# Fitting a nanobody to a SnoaL-like domain-containing protein

A site that mixes acidic side chains with aromatic and aliphatic ones poses a chemical problem: a binder must cover the nonpolar surface without stranding polar groups away from water. This nanobody faced such a site on a SnoaL-like domain-containing protein.

Target sequence: MTDATTPFDATDLPDVVKRYLRAHNEHDVPAASATLTPDATVTDDGRTYEGIPAIERWLDRATSEYTYTTTLIGAEHDGPDRYTVTQHLEGDFPGGTVDLRYRFALDQGLISHLTIAP

Starting nanobody: QVQLQESGGGLVQPGGSLRLSCAASGYLGGRSITNWVRQAPGEGREWVSGIYNDGSIIYYADSVKGRFTIARDNVKNTLYLLMDSLKSDDTAVYYCARIKFDGPFGRITAYWGQGTQVTVSS

Co-folded model of the target and the binder:
Amino acid sequence: MTDATTPFDATDLPDVVKRYLRAHNEHDVPAASATLTPDATVTDDGRTYEGIPAIERWLDRATSEYTYTTTLIGAEHDGPDRYTVTQHLEGDFPGGTVDLRYRFALDQGLISHLTIAP
Amino acid sequence: QVQLQESGGGLVQPGGSLRLSCAASGYLGGRSITNWVRQAPGEGREWVSGIYNDGSIIYYADSVKGRFTIARDNVKNTLYLLMDSLKSDDTAVYYCARIKFDGPFGRITAYWGQGTQVTVSS
């Protein structure tokens, strides 16, 4: 039986992914950066940030003009060392809700690539 | 630098149909959601429908499900709202709004059009 994408309980996510998500939610740049490989990449809204200095600057960006809450609503195992987490944002922006997908690729227990997109 | 312009509003009888258009100009790179939002006289804005810029995910408010259809024309860079089975309480100014999401903490930026009037009256 082959299944490229399998939903599963978010508590079963790798510890490094959970640490990233907690640090992200807490706006803790050093903790988030510590989950990444030295040559990691982040792709956010079609723009790619390569390496720790660039990713830290991306992590340190100012907050938006809208107020919203974030709730984890899904987790999927996409294949070897690949995971997708879906976060639901709800707030005062037009449309009021959006689901953002955080796609993780791991290398030797650290995050080597992260893509964030709706 | 992004500009959105709605058109296609008008006066229509209950049960009638209209097609609204939202023409986009300027660079709209990255993934985003374009929405229809309406505002009836004396009321706040009410979200109607949204579509990702790649067409992958479409949402409707419960009040319009089954009657309204959102669609894109990639060639014309135009968003549509096809409104069928119109009711008097659909009367409103309809706005096109594009929402961009970027940054690690979900920075949200909204771009709005000028609006187009829809009046449903017998």

All structures and outcomes were computed rather than measured, with each effect judged by comparing predicted interfaces. Each round mutated the baseline, meaning the best design so far. Numbering is sequential along each chain and follows no antibody scheme. Residues belong to the binder unless assigned to the target.

## The CDR3 loop and its placement

Round 1 tried R107I in CDR3, and predicted affinity was essentially unaltered. The starting design could not be placed reliably on the target, and exchanging a positive charge for a branched hydrocarbon did not settle it. The start remained the baseline.

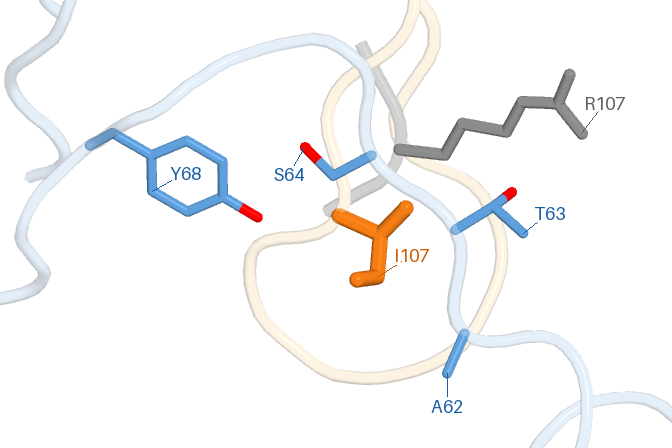
R107I is shown near target T63, S64 and Y68, with the old side chain gray, the new one orange and target residues blue. The close-ups each come from a single predicted structure, whose polar contacts are dashed; the text follows the consensus of the predictions, so the two can differ.

In round 2, the computed change in binding for F101L with P104Y was a decrease. One aromatic ring left CDR3 and another replaced a proline, but neither design had a dependable pose to explain the loss.

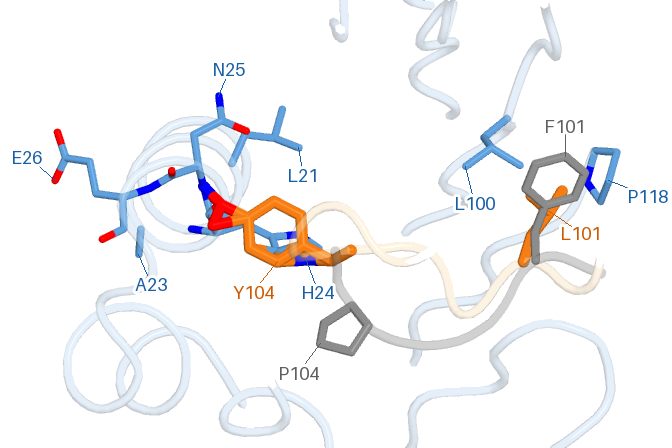
P104Y and F101L are shown with target H24, L100 and P118.

Round 3 combined Y52K in CDR2 with I99F, G103Y and P104M, and the predicted effect was unfavorable. CDR3 gained considerable bulk, yet its placement stayed uncertain, so no contact could be blamed. The start was kept.

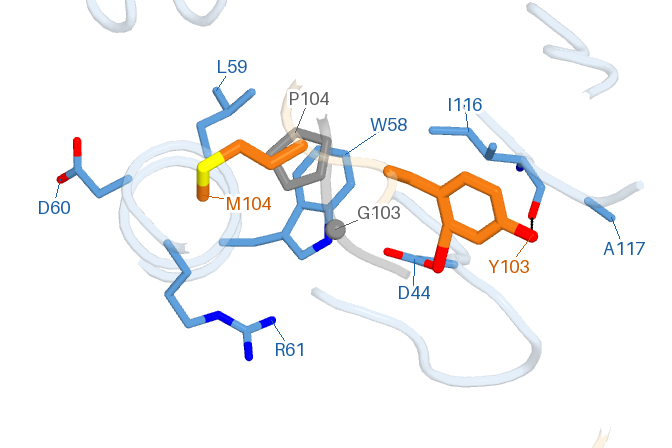
G103Y and P104M are shown with target D44, W58 and L59.

Bearing P104A and A110S in round 4, the binder was predicted to bind more strongly, and it became the baseline. A defined pose emerged. A104 rested against target W58, while S110 hydrogen-bonded to target E65 and Y66 and packed against that tyrosine. Replacing proline frees a backbone NH, and serine adds a small hydroxyl suited to polar neighbors. Either change, or both, may have helped.

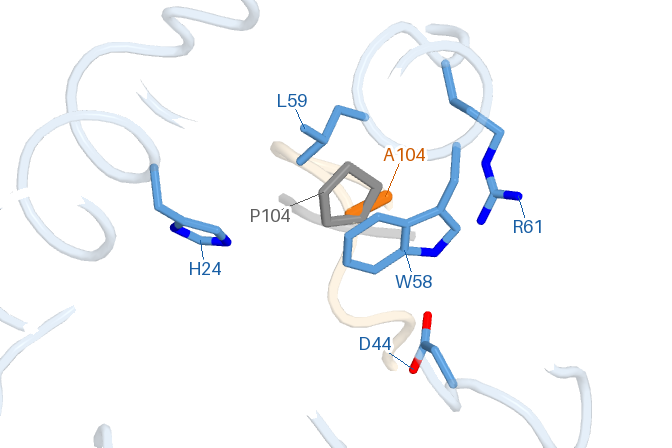
P104A is shown with target H24, W58 and L59.

Carrying G29L, A104P, G106R and S110G in round 5, the binder formed a weaker modelled interaction than the baseline, and its pose became uncertain. G29 had only grazed target D45, but the G106 backbone had bonded to target Y68. The set also replaced both residues gained in round 4, a plausible but unisolated cause.

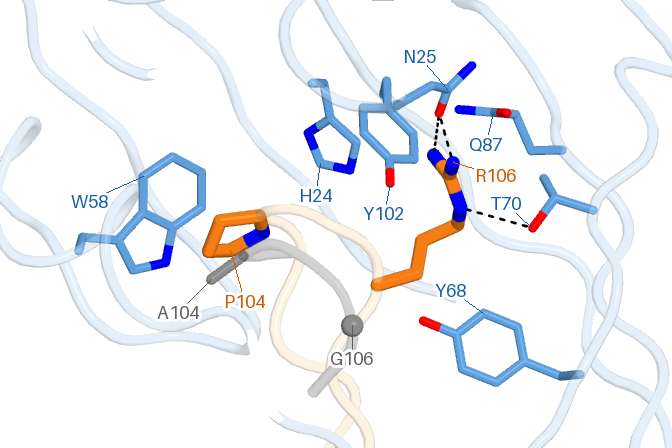
G106R and A104P are shown with target H24, W58 and Y68.

Round 6 introduced G103F and T109M, which compromised predicted affinity and left no reliable pose. T109 had hardly reached target E65, whereas the G103 backbone had bonded to target H24 and D44. A phenyl ring may not fit where the main chain approaches so closely, although methionine could share the blame.

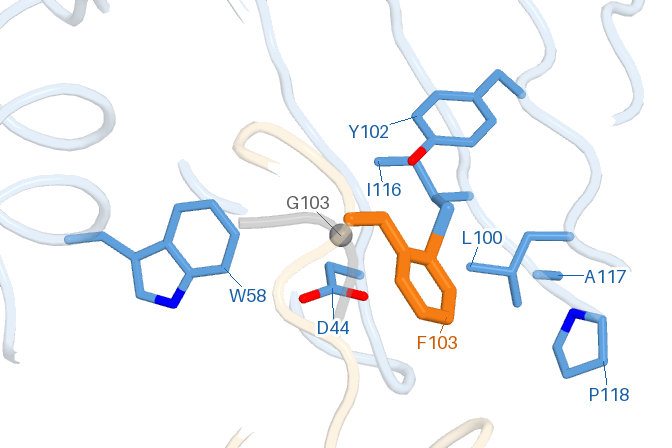
G103F is shown with target D44, W58 and Y102.

In round 7, the computed change in binding for I99V, K100R, F105Y and G106P was an increase, and all four were carried forward. P106 kept glycine's backbone bond to target Y68 and added packing against target Y68, L89 and L100. Its ring plausibly filled this nonpolar patch while stiffening the loop.

Y105 still lay against target H24, H27 and L59, lost target V29, and gained hydrogen bonds to target Y68 and the backbone of target L59. V99 reached target F93 as well as P94, while R100 lacked lysine's salt bridge to target D45. The gain belonged to the set as a whole.

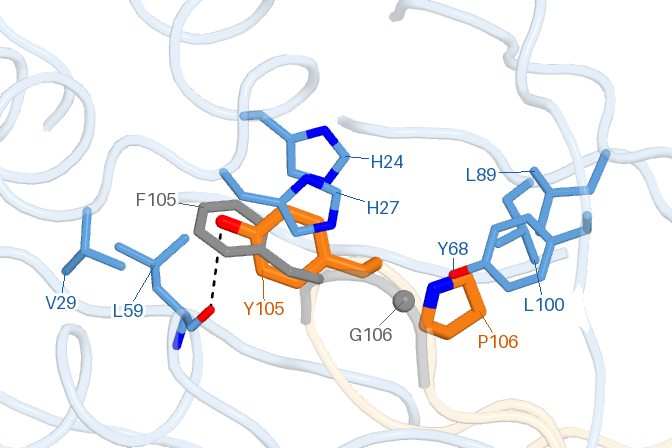
F105Y and G106P are shown with target H24, L59, Y68 and L89.

## CDR1, CDR2 and the flanks of CDR3

Round 8 tried I33F, Y52R, P106L and I108V, with a strongly unfavorable predicted effect. All four original residues had made nonpolar contacts: I33 and Y52 with target V98, P106 with its leucine-lined patch, and I108 with target Y66, Y68 and F93. Reshaping so much packing at once probably spoiled the fit, but the new pose was too uncertain to show how.

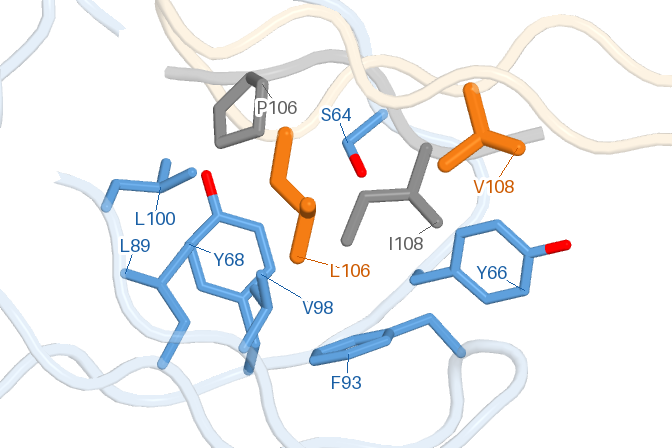
P106L and I108V are shown with target Y66, Y68, L89 and F93.

Bearing G30S, D102S, P106L and T109D in round 9, the binder was expected to bind far less strongly. S30 found no lasting partner. S102 gave up a salt bridge to target R61 but hydrogen-bonded to target D44, and L106 touched more target residues than proline had. Meanwhile, D109 lost threonine's contact with target E65, and CDR1 lost contacts with target D45 and V98. Extra packing at one position did not ensure a better interface.

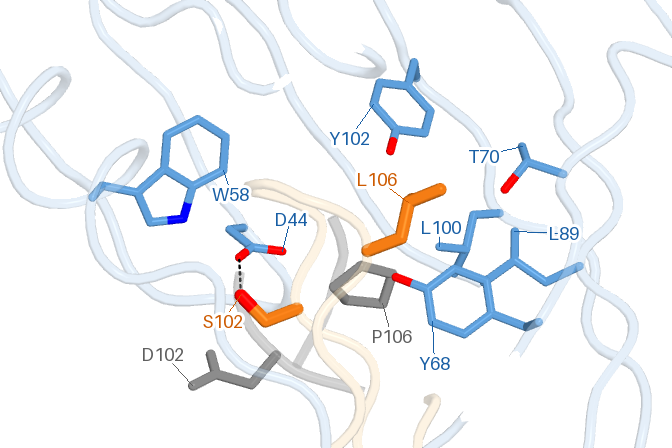
P106L and D102S are shown with target D44, Y68, L89 and Y102.

Carrying only R31N in round 10, the binder formed a stronger predicted interaction and became the baseline. Asparagine kept arginine's backbone bond to target D45 and its packing against target P118, while adding hydrogen bonds to target D44 and the backbone of target I116. R100 also formed a salt bridge with target D45. Arginine might seem the natural partner for an acidic patch, but the short amide apparently placed its bonding groups better.

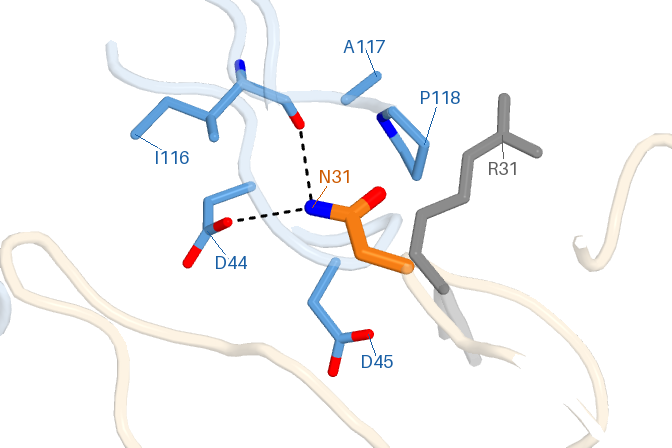
R31N is shown with target D44, D45, I116 and P118.

Round 11 paired V99R with R107H, and predicted affinity was severely compromised. V99 had nestled against target F93 and P94, while R107 had touched target S64 near the like-charged target R61. No trustworthy pose remained. Forcing a long, charged side chain into valine's nonpolar seat is a likely cause, though it was not tested alone.

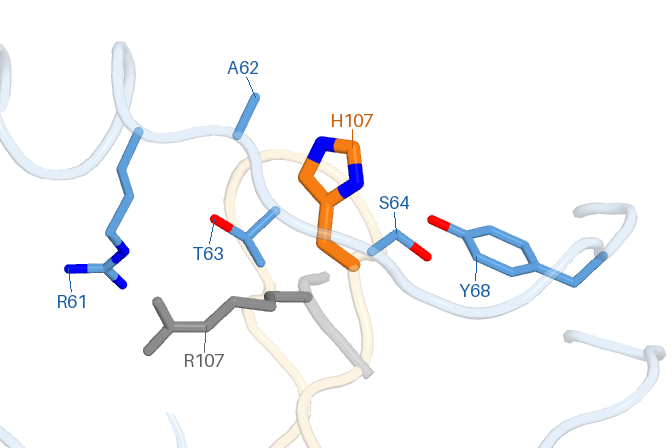
R107H is shown with target R61, T63 and S64.

In round 12, Y27D with S110A produced almost no computed change in binding, so the baseline stood. D27 lost tyrosine's bond to the backbone of target D45. A110 lost serine's bonds to target E65 and Y66 but packed against target Y66 and P94. That packing may have compensated, suggesting that the hydroxyl at position 110 was dispensable.

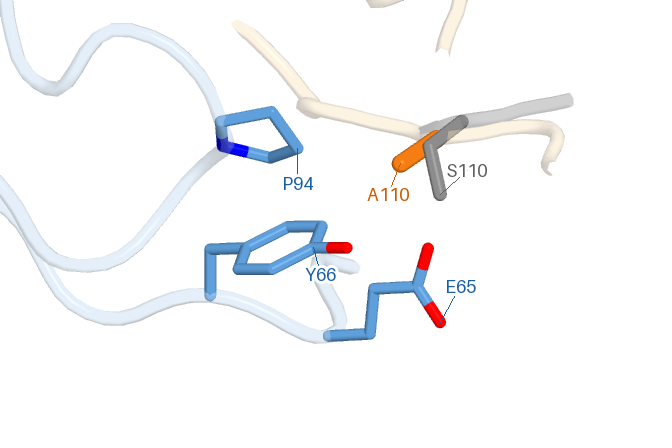
S110A is shown with target E65, Y66 and P94.

Round 13 combined D102S, R107M, I108L and S110D, and the modelled effect was strongly unfavorable. I108 had paired its backbone with that of target E65 and lain against target Y66, Y68 and F93, whereas leucine retained only target Y66. S102 and M107 made glancing contacts, and D110 held none steadily. Repulsion between D110 and target E65, along with altered branching at position 108, may have lifted this flank away.

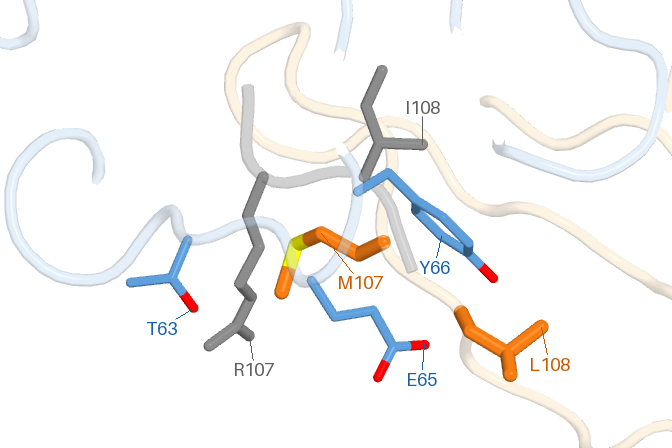
I108L and R107M are shown with target T63, E65 and Y66, with the old binder laid onto the new pose.

## The target's acidic residues and their nonpolar neighbors

Bearing G30S and D102S in round 14, the binder was predicted to bind more strongly, and both mutations were kept. Where glycine had merely brushed the surface, S30 bonded through its backbone to target D45 and also bonded to the backbone of target G46. S102 surrendered the salt bridge to target R61 but stayed against target D45 without a negative charge. Relief of that repulsion and the new CDR1 bonds could each have contributed.

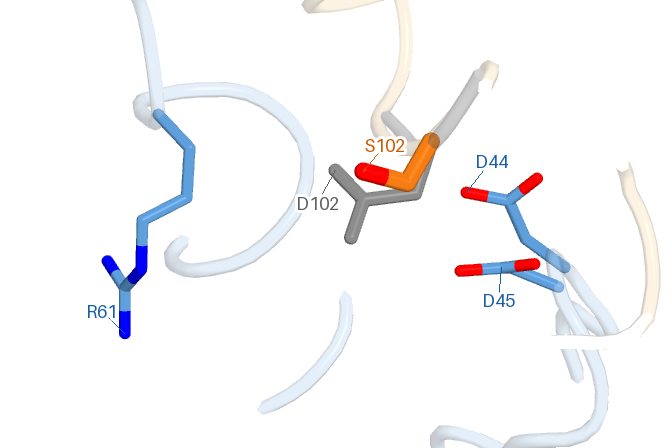
D102S is shown with target D44, D45 and R61.

Carrying T109H and S110W in round 15, the binder formed a far weaker modelled interaction than the baseline. H109 lost contact with target E65. W110 spread across target Y66, D92, F93 and P94 but lacked serine's hydrogen bonds. Since alanine had shed those bonds at little apparent cost, tryptophan's bulk or the loss of T109 seems the likelier cause.

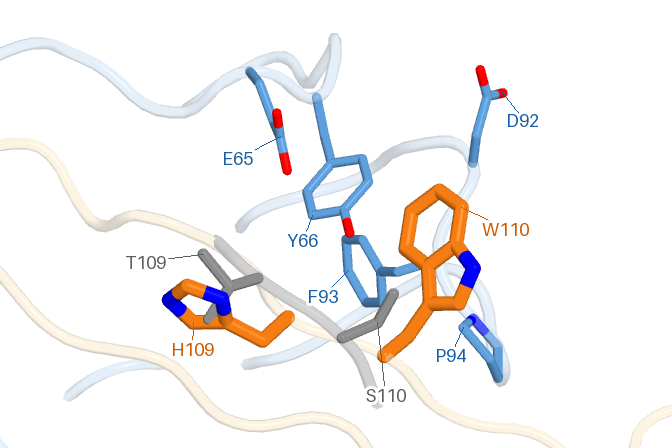
S110W and T109H are shown with target E65, Y66, F93 and P94.

Round 16 tried N31S with Y52R, and predicted affinity fell steeply. S31 bonded to target D45 but lacked asparagine's links to target D44 and I116, perhaps being too short to span them. R52 scarcely reached target P118, where tyrosine had packed, and I33 lost target V98. Either mutation could have loosened this side of the interface.

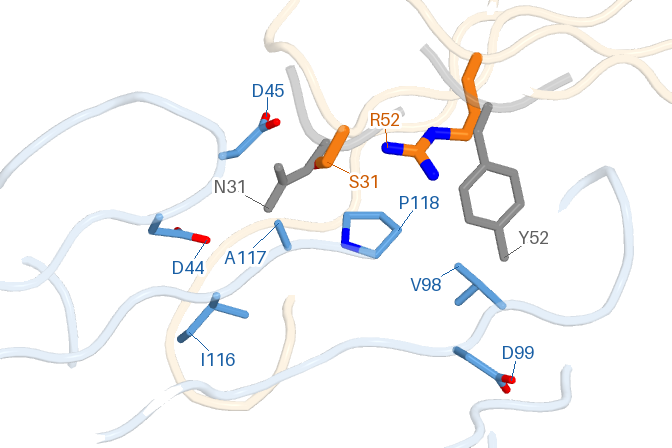
N31S and Y52R are shown with target D44, D45, I116 and P118.

In round 17, the computed change in binding for P106L with T109D was a large decrease. Leucine kept the same partners as proline, while D109 replaced packing against target E65 with a nearby like charge. Repulsion is a reasonable inference, although lost loop rigidity may also have mattered. This pair probably drove the loss in round 9 too, since that round's other mutations helped in round 14.

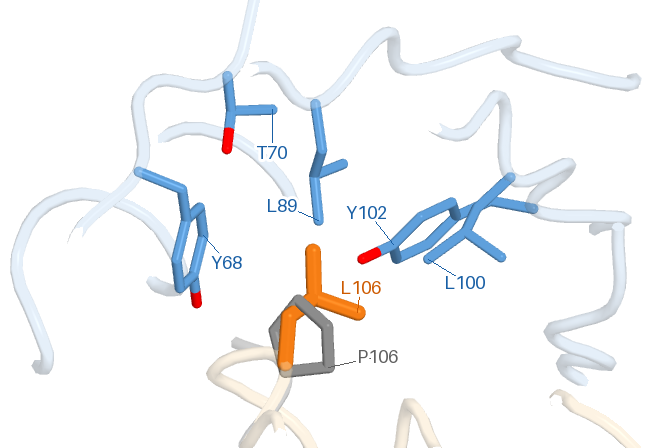
P106L is shown with target Y68, L89 and L100.

Round 18 paired G29S with F101I, and the predicted effect was unfavorable. S29 gained a hydrogen bond to target D45. However, F101 had spanned target F93, V98 and L100, and isoleucine reached only the last of these. The lost aromatic coverage plausibly outweighed the polar gain.

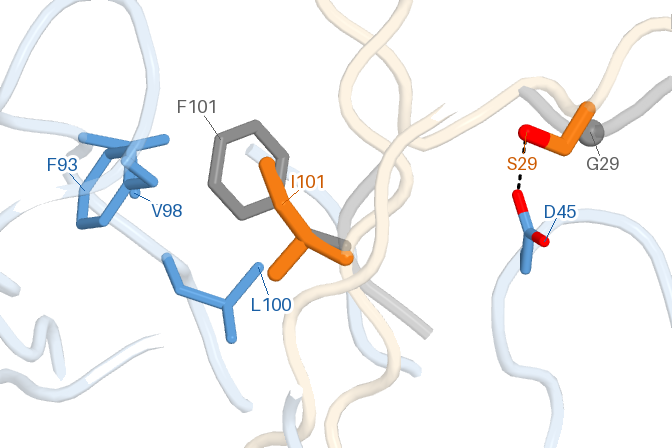
F101I and G29S are shown with target D45, F93, V98 and L100.

## The whole interface

The best design came from round 14 and was predicted to bind far better than the start, with a confidently modelled interface. It carried G30S, R31N, I99V, K100R, D102S, P104A, F105Y, G106P and A110S.

Final nanobody: QVQLQESGGGLVQPGGSLRLSCAASGYLGSNSITNWVRQAPGEGREWVSGIYNDGSIIYYADSVKGRFTIARDNVKNTLYLLMDSLKSDDTAVYYCARVRFSGAYPRITSYWGQGTQVTVSS

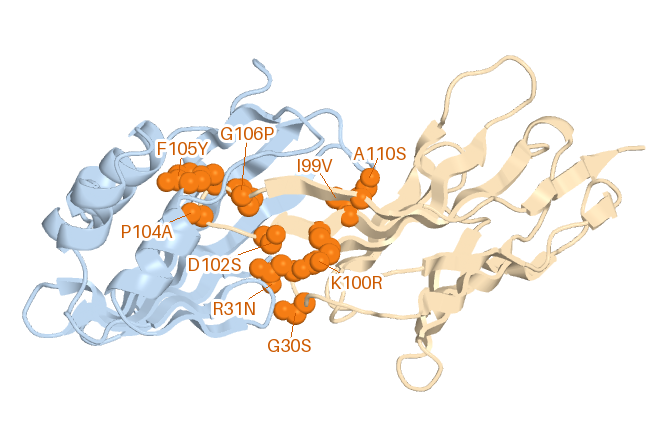
The final complex is shown with the target pale blue, the binder pale orange and side chains that differ from the start as orange spheres.

The predictions favor a binder whose CDR3 carries most of the interface. Closely fitting nonpolar residues at V99, F101, P106 and I108 cover the surface around target Y68, L89, F93 and L100. Small residues at 103 and 104 let the backbone approach target D44 and H24, while Y105 offers both a ring and a hydroxyl near target L59. Around target D44 and D45, the favored partners are the short, neutral, polar S30, N31 and S102, supported by a salt bridge from R100. Beside target E65 and Y66, they are threonine at 109 and serine or alanine at 110.

The predictions disfavor acidic residues beside the target's carboxylates, bulk at binder positions 103 and 110, and arginine in place of the packing residues V99 and Y52. Among the retained mutations only R31N was tested alone, so the other preferences remain inferences from combinations.